Nanobody design against a HIRAN domain-containing protein

The site on this HIRAN domain-containing protein posed a mixed chemical problem. Its strands carried aromatic and aliphatic side chains alongside lysines, and the flanking loops exposed polar backbone, so a binder had to cover greasy surface without stranding charges or hydrogen-bonding groups. All structures and outcomes here came from computer prediction, and real binding may differ.

Target sequence: MKAFITITRLKFHFGSKPFGVGQKVKLVKEPDNEYDSEAIKAELPGLGCAGYVANSPHTVLGDCISAGRLYDKIGDSATVKVVYVLDNAVVCKVKIAEKEKMCGQCIE

Starting nanobody (VHH, 114 residues): QVQLQESGGGLVQAGGSLRLSCAASGSILSDLAVGWYRQAPGKQREFVAISFEDLNLSAGSVKGRFTISRDNAKNTVYLQMNSLEPEDTAVYYCNVQEGPKQYWGQGTQVTVSA

The predicted pose of the binder on its target:
Amino acid sequence: MKAFITITRLKFHFGSKPFGVGQKVKLVKEPDNEYDSEAIKAELPGLGCAGYVANSPHTVLGDCISAGRLYDKIGDSATVKVVYVLDNAVVCKVKIAEKEKMCGQCIE
Amino acid sequence: QVQLQESGGGLVQAGGSLRLSCAASGSILSDLAVGWYRQAPGKQREFVAISFEDLNLSAGSVKGRFTISRDNAKNTVYLQMNSLEPEDTAVYYCNVQEGPKQYWGQGTQVTVSA
């Protein structure tokens, strides 16, 4: 199952410049975040935190899903792919595993 | 090197429609991320619509009125603009992204009269 997310708050880190279409981004949950218990930071290889998954109707673009809607569908971290770079946001594709796939690794 | 040429702008009455074109040379658009932006006088550039793979996303201000389509045989991307309003008046730019690279056209003026 595929979904799209919006990476925001870029100006507090490195801006949009280090992102490019096709680049992998690591999402890491921040349950101890003092402003949002559903916070998910976005990390770039070699740079660390470069933004956050949008979690507000004012920052989530179009039909992208919010951090809150993604939170329970990924583990403590996940890898996503950049599909478009905007001036102040980045759109990424997230692959969400179906529950039936999780059972397919059972040993008999 | 990708070169982009927008066309199809002009003057139209409110409620009308226009189709903008973005023709490319130097690369095949069907494999690339493509978007449309606009800039009105005195305002910052804003995205209008973007498309790549199965992503199709438009700005809230144009939701349901503007649609991206592609003609791979002509290596061209279109922006179909319906139900135009005076606030849609702007220079419209095509944007193409290939990895970390972005390419921009020169822009085409759209003017919507009341």
């Amino acid at each position: 199952m595929k979904a799209f997310i919006t990476i925001t708050r870029l100006k507090f880190h490195f801006g949009s410049k280090p992102f490019g279409v096709g680049q992998k981004v690591k999402l890491v949950k921040e349950p101890d975040n003092e402003y949002d218990s559903e916070a998910i930071k976005a990390e770039l290889p070699g740079l660390g935190c470069a933004g956050y998954v949008a979690n507000s109707p004012h920052t989530v673009l179009g039909d992208c899903i919010s951090a809150g809607r993604l939170y329970d569908k990924i583990g403590d971290s996940a890898t996503v792919k950049v599909v478009y770079v905007l001036d102040n946001a980045v759109v990424c594709k997230v692959k969400i595993a179906e529950k039936e796939k999780m059972c397919g690794q059972c040993i008999e | 090197q990708v070169q982009l040429q927008e066309s199809g702008g002009g003057l139209v009455q409110a409620g009308g429609s226009l189709r903008l074109s973005c023709a490319a040379s130097g690369s095949i658009l069907s494999d690339l991320a493509v978007g449309w932006y606009r800039q009105a006088p005195g305002k910052q550039r804003e995205f209008v619509a973007i498309s790549f793979e199965d992503l199709n996303l438009s700005a809230g201000s144009v939701k349901g009125r503007f649609t991206i389509s592609r003609d791979n045989a002509k290596n061209t991307v279109y922006l179909q603009m319906n139900s135009l309003e005076p606030e849609d008046t702007a220079v419209y730019y095509c944007n193409v992204q290939e990895g970390p690279k972005q390419y921009w056209g020169q822009g085409t003026q759209v003017t919507v009269s009341a």

Residues were numbered sequentially along each chain, without an antibody scheme. In the starting model, binder A33, G35, Y37, I50, N95 and Q97 surrounded target Y84. CDR2 reached target F4, L61 and K93, while CDR3 lay against target V21. A script chose the mutations, and each trial was built on and compared with the incumbent, the best design up to that point.

Trial 1. As long as P100F was included, the binder was predicted to outbind the starting design. The CDR3 proline had only grazed target G20, whereas phenylalanine lay against target P18, F19 and G20. Its broad ring probably buried loop surface that proline could not reach. Although binder R45 lost its salt bridge to target D87, the variant became the incumbent.

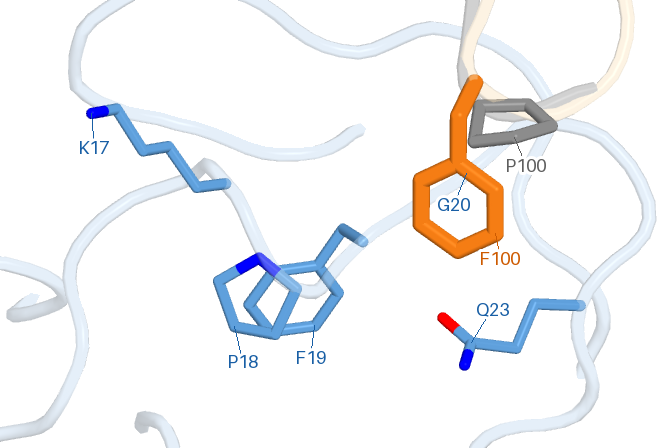
P100F beside target K17, P18, F19, G20 and Q23, with the old side chain in gray, the new one in orange and target residues in blue. These views use one predicted model apiece and draw its polar contacts as dashes; the description keeps to bonds found in a majority of the models.

Trial 2. L55A, L57F and F100N together appeared to impair predicted binding. In CDR2, A55 kept target F4 but lost D63, and F57 moved from target L61 to F4, C64 and V91. N100 merely brushed the loop that phenylalanine had covered. Losing that ring was a plausible cost, though it could not be separated from the CDR2 changes. The incumbent stayed.

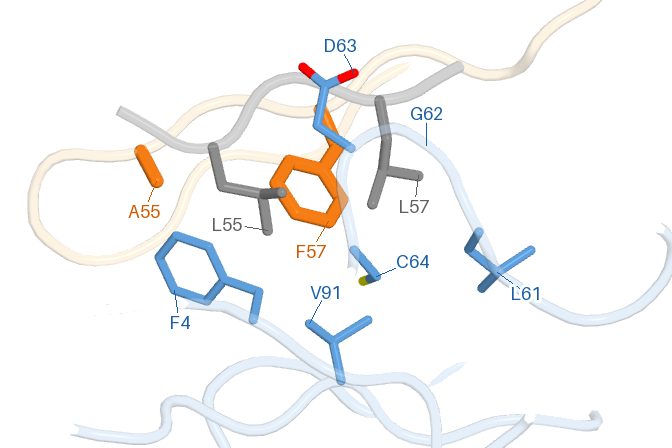
L57F and L55A near target F4, L61, D63, C64 and V91.

Trial 3. Under N56R, modelled binding was essentially unaffected. Asparagine and arginine at this CDR2 position both made only glancing contact with target D63. Arginine could in principle have paired with that carboxylate, but no salt bridge appeared, and the mutation was not kept.

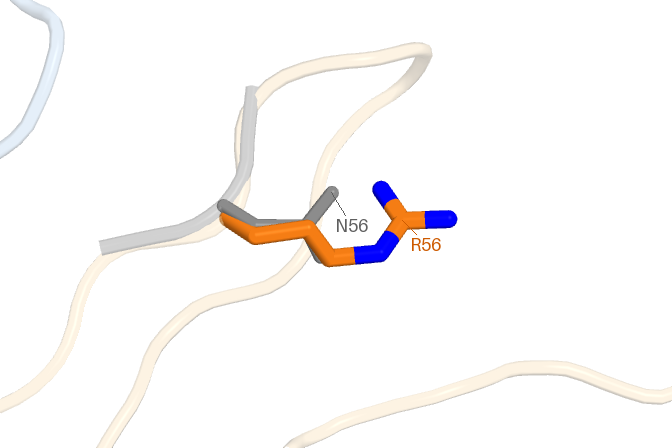
N56R, with no target residue near enough to draw.

Trial 4. G35L and L55V in the binder greatly weakened predicted binding. G35, in CDR1, had sat at the edge of target Y84, and L55 had rested on target F4 and D63. The variant could not be placed reliably, so its contacts were unknown. Leucine may have crowded Y84 where glycine left room, but neither mutation was isolated. Both were dropped.

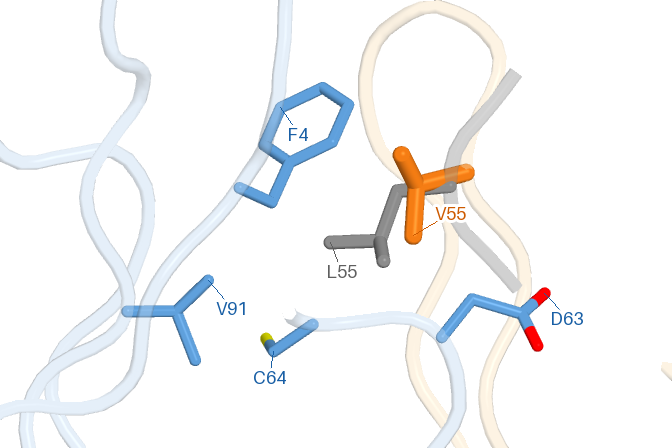
L55V near target F4, D63, C64 and V91, with the variant laid onto the earlier design's pose.

Trial 5. Of the incumbent and the F52Y variant, neither was predicted to be the clearly better binder. Both rings at this CDR2 position rested on target F4 and V83. The added hydroxyl gained no partner, which suggested that the ring itself supplied the contact with this nonpolar patch. The incumbent was retained.

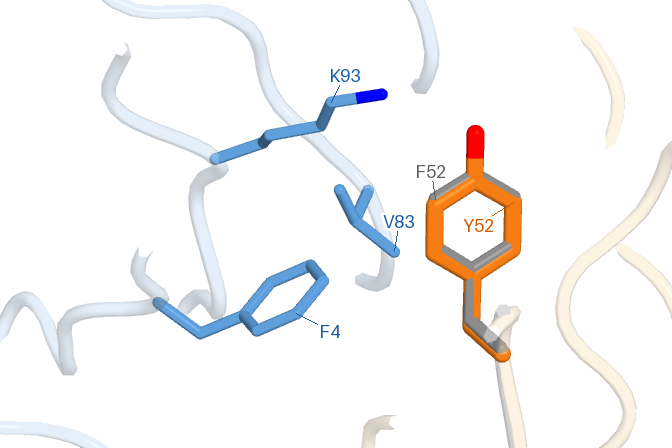
F52Y beside target F4, V83 and K93.

Trial 6. The G35E and L57M substitutions sharply reduced predicted affinity. The original residues had lain by target Y84 and L61, respectively, and the variant gave no trustworthy complex. Methionine was a fairly conservative replacement for leucine, so suspicion fell on the glutamate, which would have put bulk and charge beside Y84. That remained an inference, and the pair was discarded.

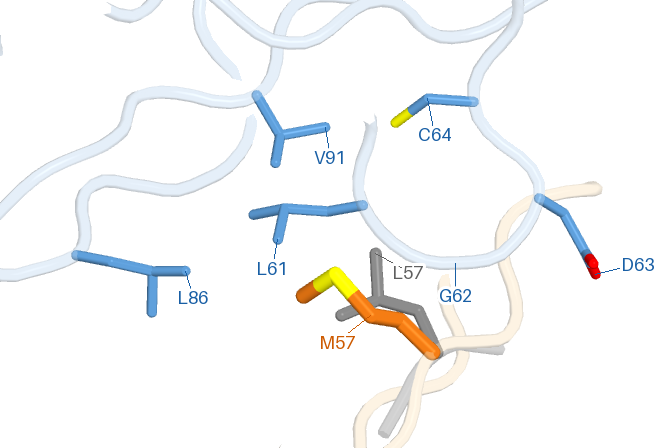
L57M near target L61, G62, D63, C64, L86 and V91.

Trial 7. With L32E included, the binder was expected to track the incumbent closely. Neither leucine nor glutamate at this CDR1 position stayed in contact with the target, which probably explained why a switch from greasy to charged mattered so little. The mutation was not carried forward.

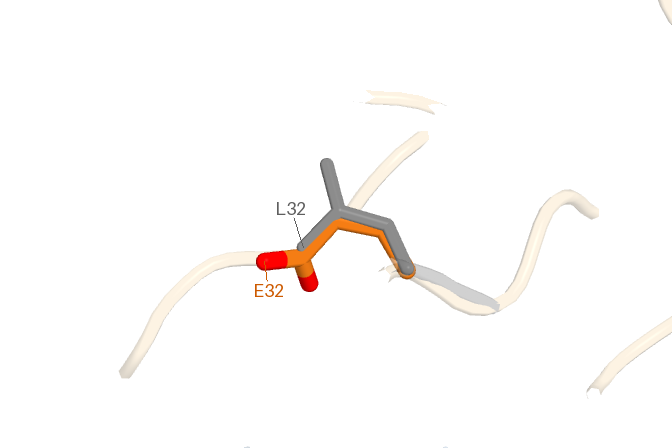
L32E, with no target residue within drawing distance.

Trial 8. F52Y, L57I and Q102S together appeared to improve predicted binding. Y52 kept target F4 and V83, I57 kept target L61, and position 102 in CDR3 made no lasting contact before or after. Elsewhere, binder framework residue Y37 gained a hydrogen bond to target Y84, perhaps through a small adjustment in fit. F52Y alone had been neutral, and no single mutation could be credited. All three entered the incumbent.

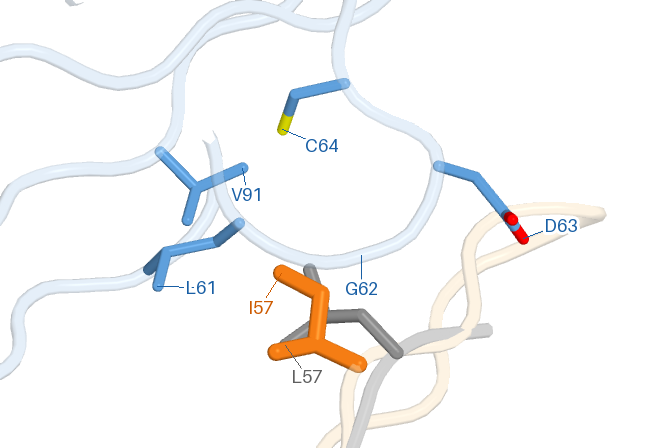
L57I beside target L61, G62, D63, C64 and V91.

Trial 9. Under A33G, computed binding was about the same. The CDR1 alanine had pressed its methyl group against target Y84, while glycine only skimmed V83 and Y84. Binder G35 gained a backbone hydrogen bond to Y84, and binder N56 lost one to target D63. These changes may have offset each other, and A33 stayed.

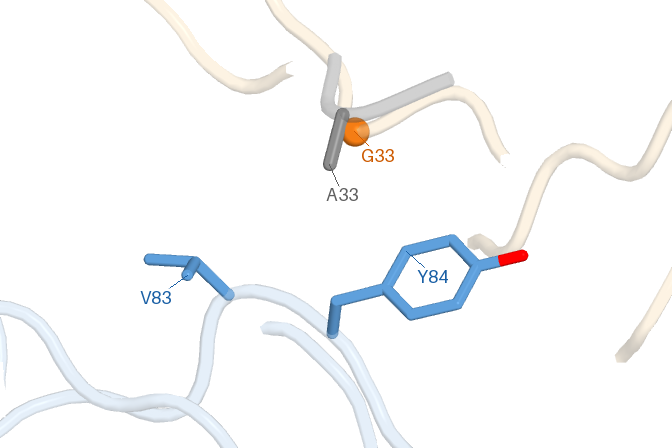
A33G next to target V83 and Y84.

Trial 10. A33V, E53G and F100A in the binder severely weakened modelled binding. V33 still met target Y84, but G53 in CDR2 gave up the glutamate's salt bridges to target K2 and K93, and A100 lost the ring's hold on target P18, F19, G20 and Q23. Binder D54 also lost its bridge to K2, while binder Y37 and I50 lost packing against target Y84 and L86, respectively. Removing charge pairing and loop coverage at once probably loosened the whole interface. None of the mutations was kept.

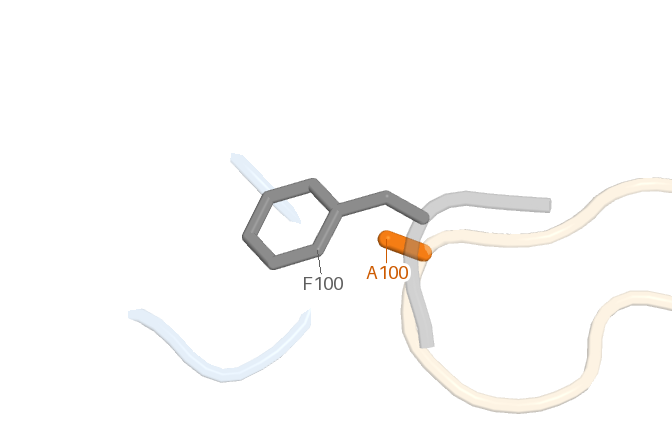
F100A, with the old binder laid onto the new pose and no target residue close enough to draw.

Trial 11. Between the incumbent and the variant with G35I, L55I and F100L, the better predicted binder was the incumbent, by far. I35 lay against target Y84 and L86, while binder Y37 lost both its packing and its hydrogen bond to Y84, as though displaced. I55 kept target F4 but lost D63, and L100 scarcely reached target G20. Binder N56 also lost a hydrogen bond to D63. New contacts from binder R45 to target D87 and binder Y52 to Y84 evidently did not compensate, though the blame could not be divided among the mutations.

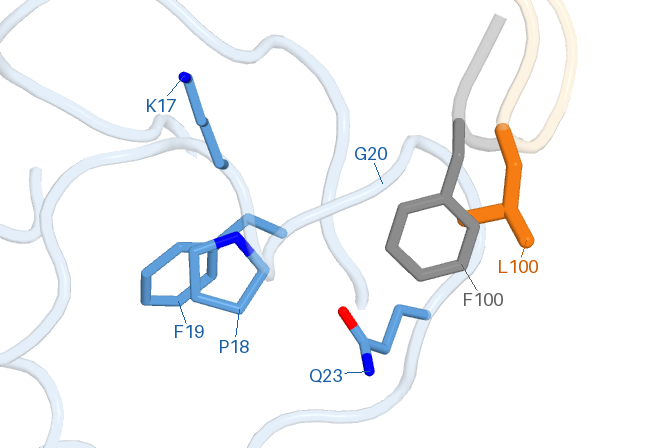
F100L beside target K17, P18, F19, G20 and Q23.

Trial 12. The L32E and N56R substitutions were roughly neutral for predicted affinity. Position 32 again had no stable contact. N56 had by now formed backbone hydrogen bonds with target D63, whereas R56 only grazed G62 and D63, and binder Y37 lost its hydrogen bond to target Y84. Those bonds seemed dispensable in this setting. The incumbent was unchanged.

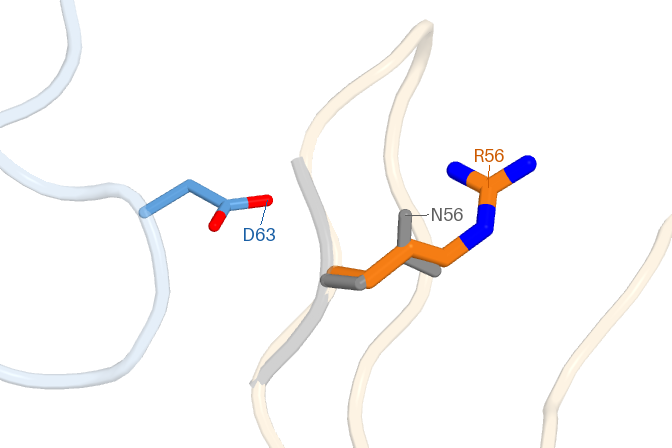
N56R near target D63.

Trial 13. With I28D and L29I in place, the binder was predicted to stay level with the incumbent. Neither CDR1 position engaged the target before or after, which probably let even a new charge pass. Binder N56 lost a hydrogen bond to target D63 and binder F100 lost contact with target Q23, at no evident cost. Neither mutation was adopted.

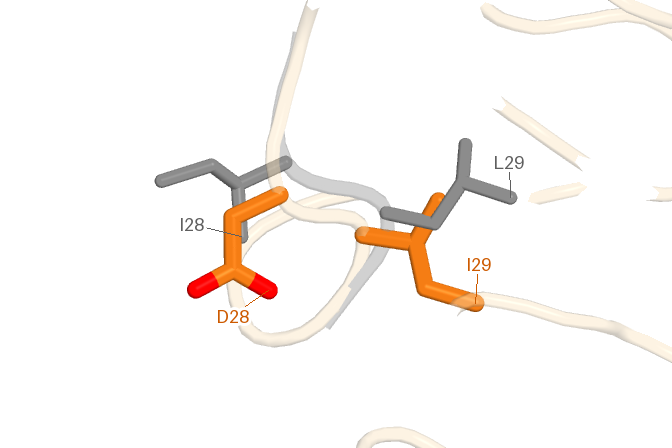
I28D and L29I, with no target residue close enough to show.

Trial 14. G35D, I57H and G99V together appeared to impair predicted binding severely. G35 had bordered target Y84, I57 had rested on target L61, and G99 in CDR3 had shared a backbone hydrogen bond with target V21. No dependable pose emerged for the variant. Charge beside Y84, a polar ring against L61 or a less flexible CDR3 backbone could each have contributed. The incumbent stood.

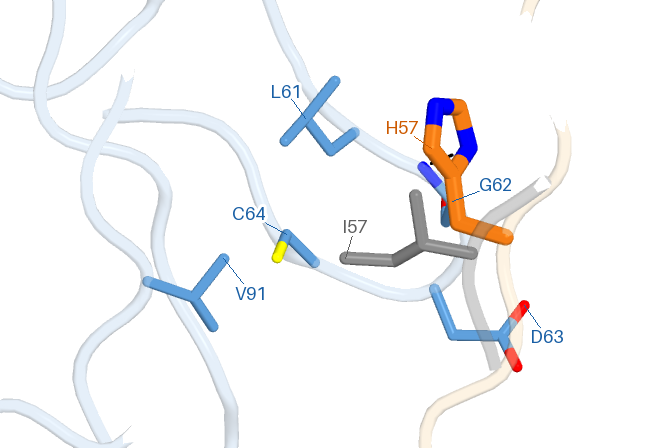
I57H near target L61, G62, D63, C64 and V91.

Trial 15. Under I50W and Q97Y, computed binding was far worse. I50 in CDR2 had fitted against target Y84 and L86. Q97 in CDR3 had lain along target V21, Y84 and V85 and hydrogen-bonded to the V85 backbone. The variant's placement was too uncertain to yield contacts, but large rings may have overfilled the space around Y84. Both mutations were dropped.

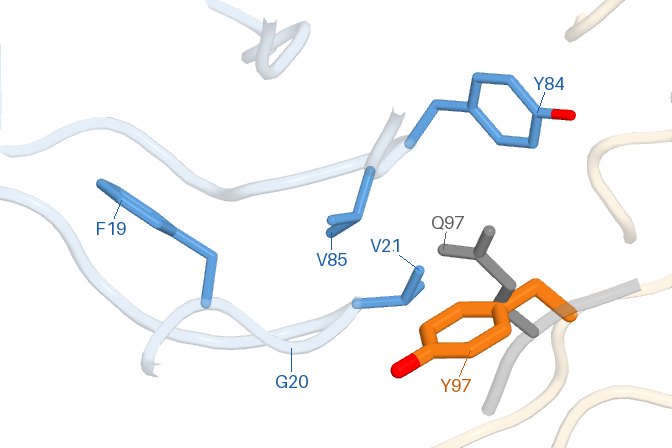
Q97Y near target F19, G20, V21, Y84 and V85.

Trial 16. N56R and S58F in the binder strengthened predicted binding. R56 preserved the asparagine's backbone hydrogen bonds with target D63, and position 58, also in CDR2, had no persistent contact as either residue. The contacts therefore did not explain the gain. N56R had been neutral in trials 3 and 12, which pointed to S58F or the combination, possibly acting on loop shape. Both joined the incumbent.

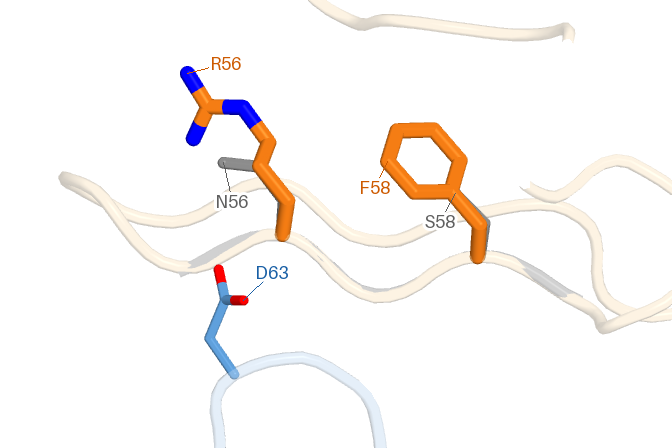
N56R and S58F, shown with target D63.

Trial 17. Of the incumbent and the G35N variant, the better modelled binder was the incumbent. Where glycine had hardly touched target Y84, asparagine packed against it and formed a hydrogen bond, but binder Y37 lost both of those interactions. This single mutation echoed the pattern seen with I35, suggesting that a side chain here competed with Y37 and made a poorer partner for Y84. Glycine stayed.

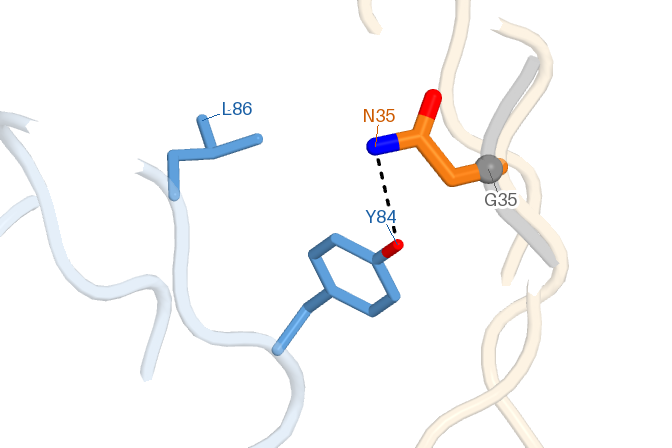
G35N beside target Y84 and L86.

Trial 18. The I50A and R56I substitutions were about neutral with respect to predicted affinity. A50 kept target Y84 but no longer reached L86, and I56 traded the backbone bonds with target D63 for light contact with G62 and D63. Packing was lost between binder Y37 and target Y84 and between binder I57 and target G62. Binder E53 and L55 gained contact with target F4 and C64, respectively, so CDR2 may have resettled enough to compensate. The incumbent was kept.

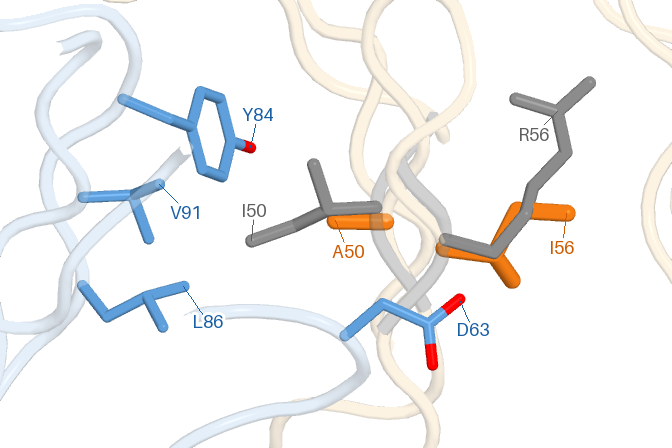
I50A and R56I near target D63, Y84, L86 and V91.

The best design overall came from trial 16 and carried F52Y, N56R, L57I, S58F, P100F and Q102S. It was predicted to bind far better than the start, and its interface was modelled with confidence.

Final sequence: QVQLQESGGGLVQAGGSLRLSCAASGSILSDLAVGWYRQAPGKQREFVAISYEDLRIFAGSVKGRFTISRDNAKNTVYLQMNSLEPEDTAVYYCNVQEGFKSYWGQGTQVTVSA

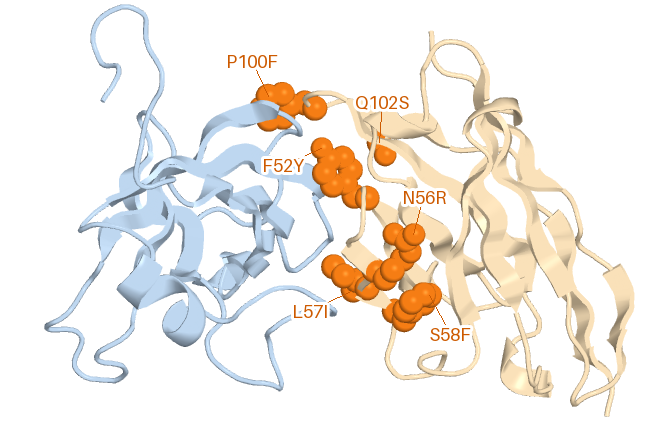
The final complex, with the target in pale blue, the binder in pale orange and side chains that differ from the start as orange spheres.

The predictions favored a close but uncrowded fit around target Y84. Binder A33, Y37, I50 and Q97 supplied packing, Y37 and N95 supplied hydrogen bonds, and F47 covered nearby target L86. Smaller residues were tolerated at binder positions 33 and 50. Position 35 was best left as glycine, since every variant with a side chain there fared worse, although only asparagine was tested alone.

Around that center, the models favored an aromatic ring at binder position 100 over target P18, F19 and G20, with binder G99 and Q97 bonded to the backbone of target V21 and V85. In CDR2, the preferred designs had phenylalanine or tyrosine at 52 against target F4 and V83, aliphatic residues at 55 and 57 against target F4 and L61, and acids at 53 and 54 facing the target's lysines. Binder positions 28, 29, 32 and 56 accepted the replacements tried, and R56 with F58 helped for reasons the contacts left unclear.

The predictions argued against filling binder position 35. Less directly, because these mutations came in groups, they also argued against placing large rings at 50 and 97, removing the charge at 53 and giving up the ring at 100.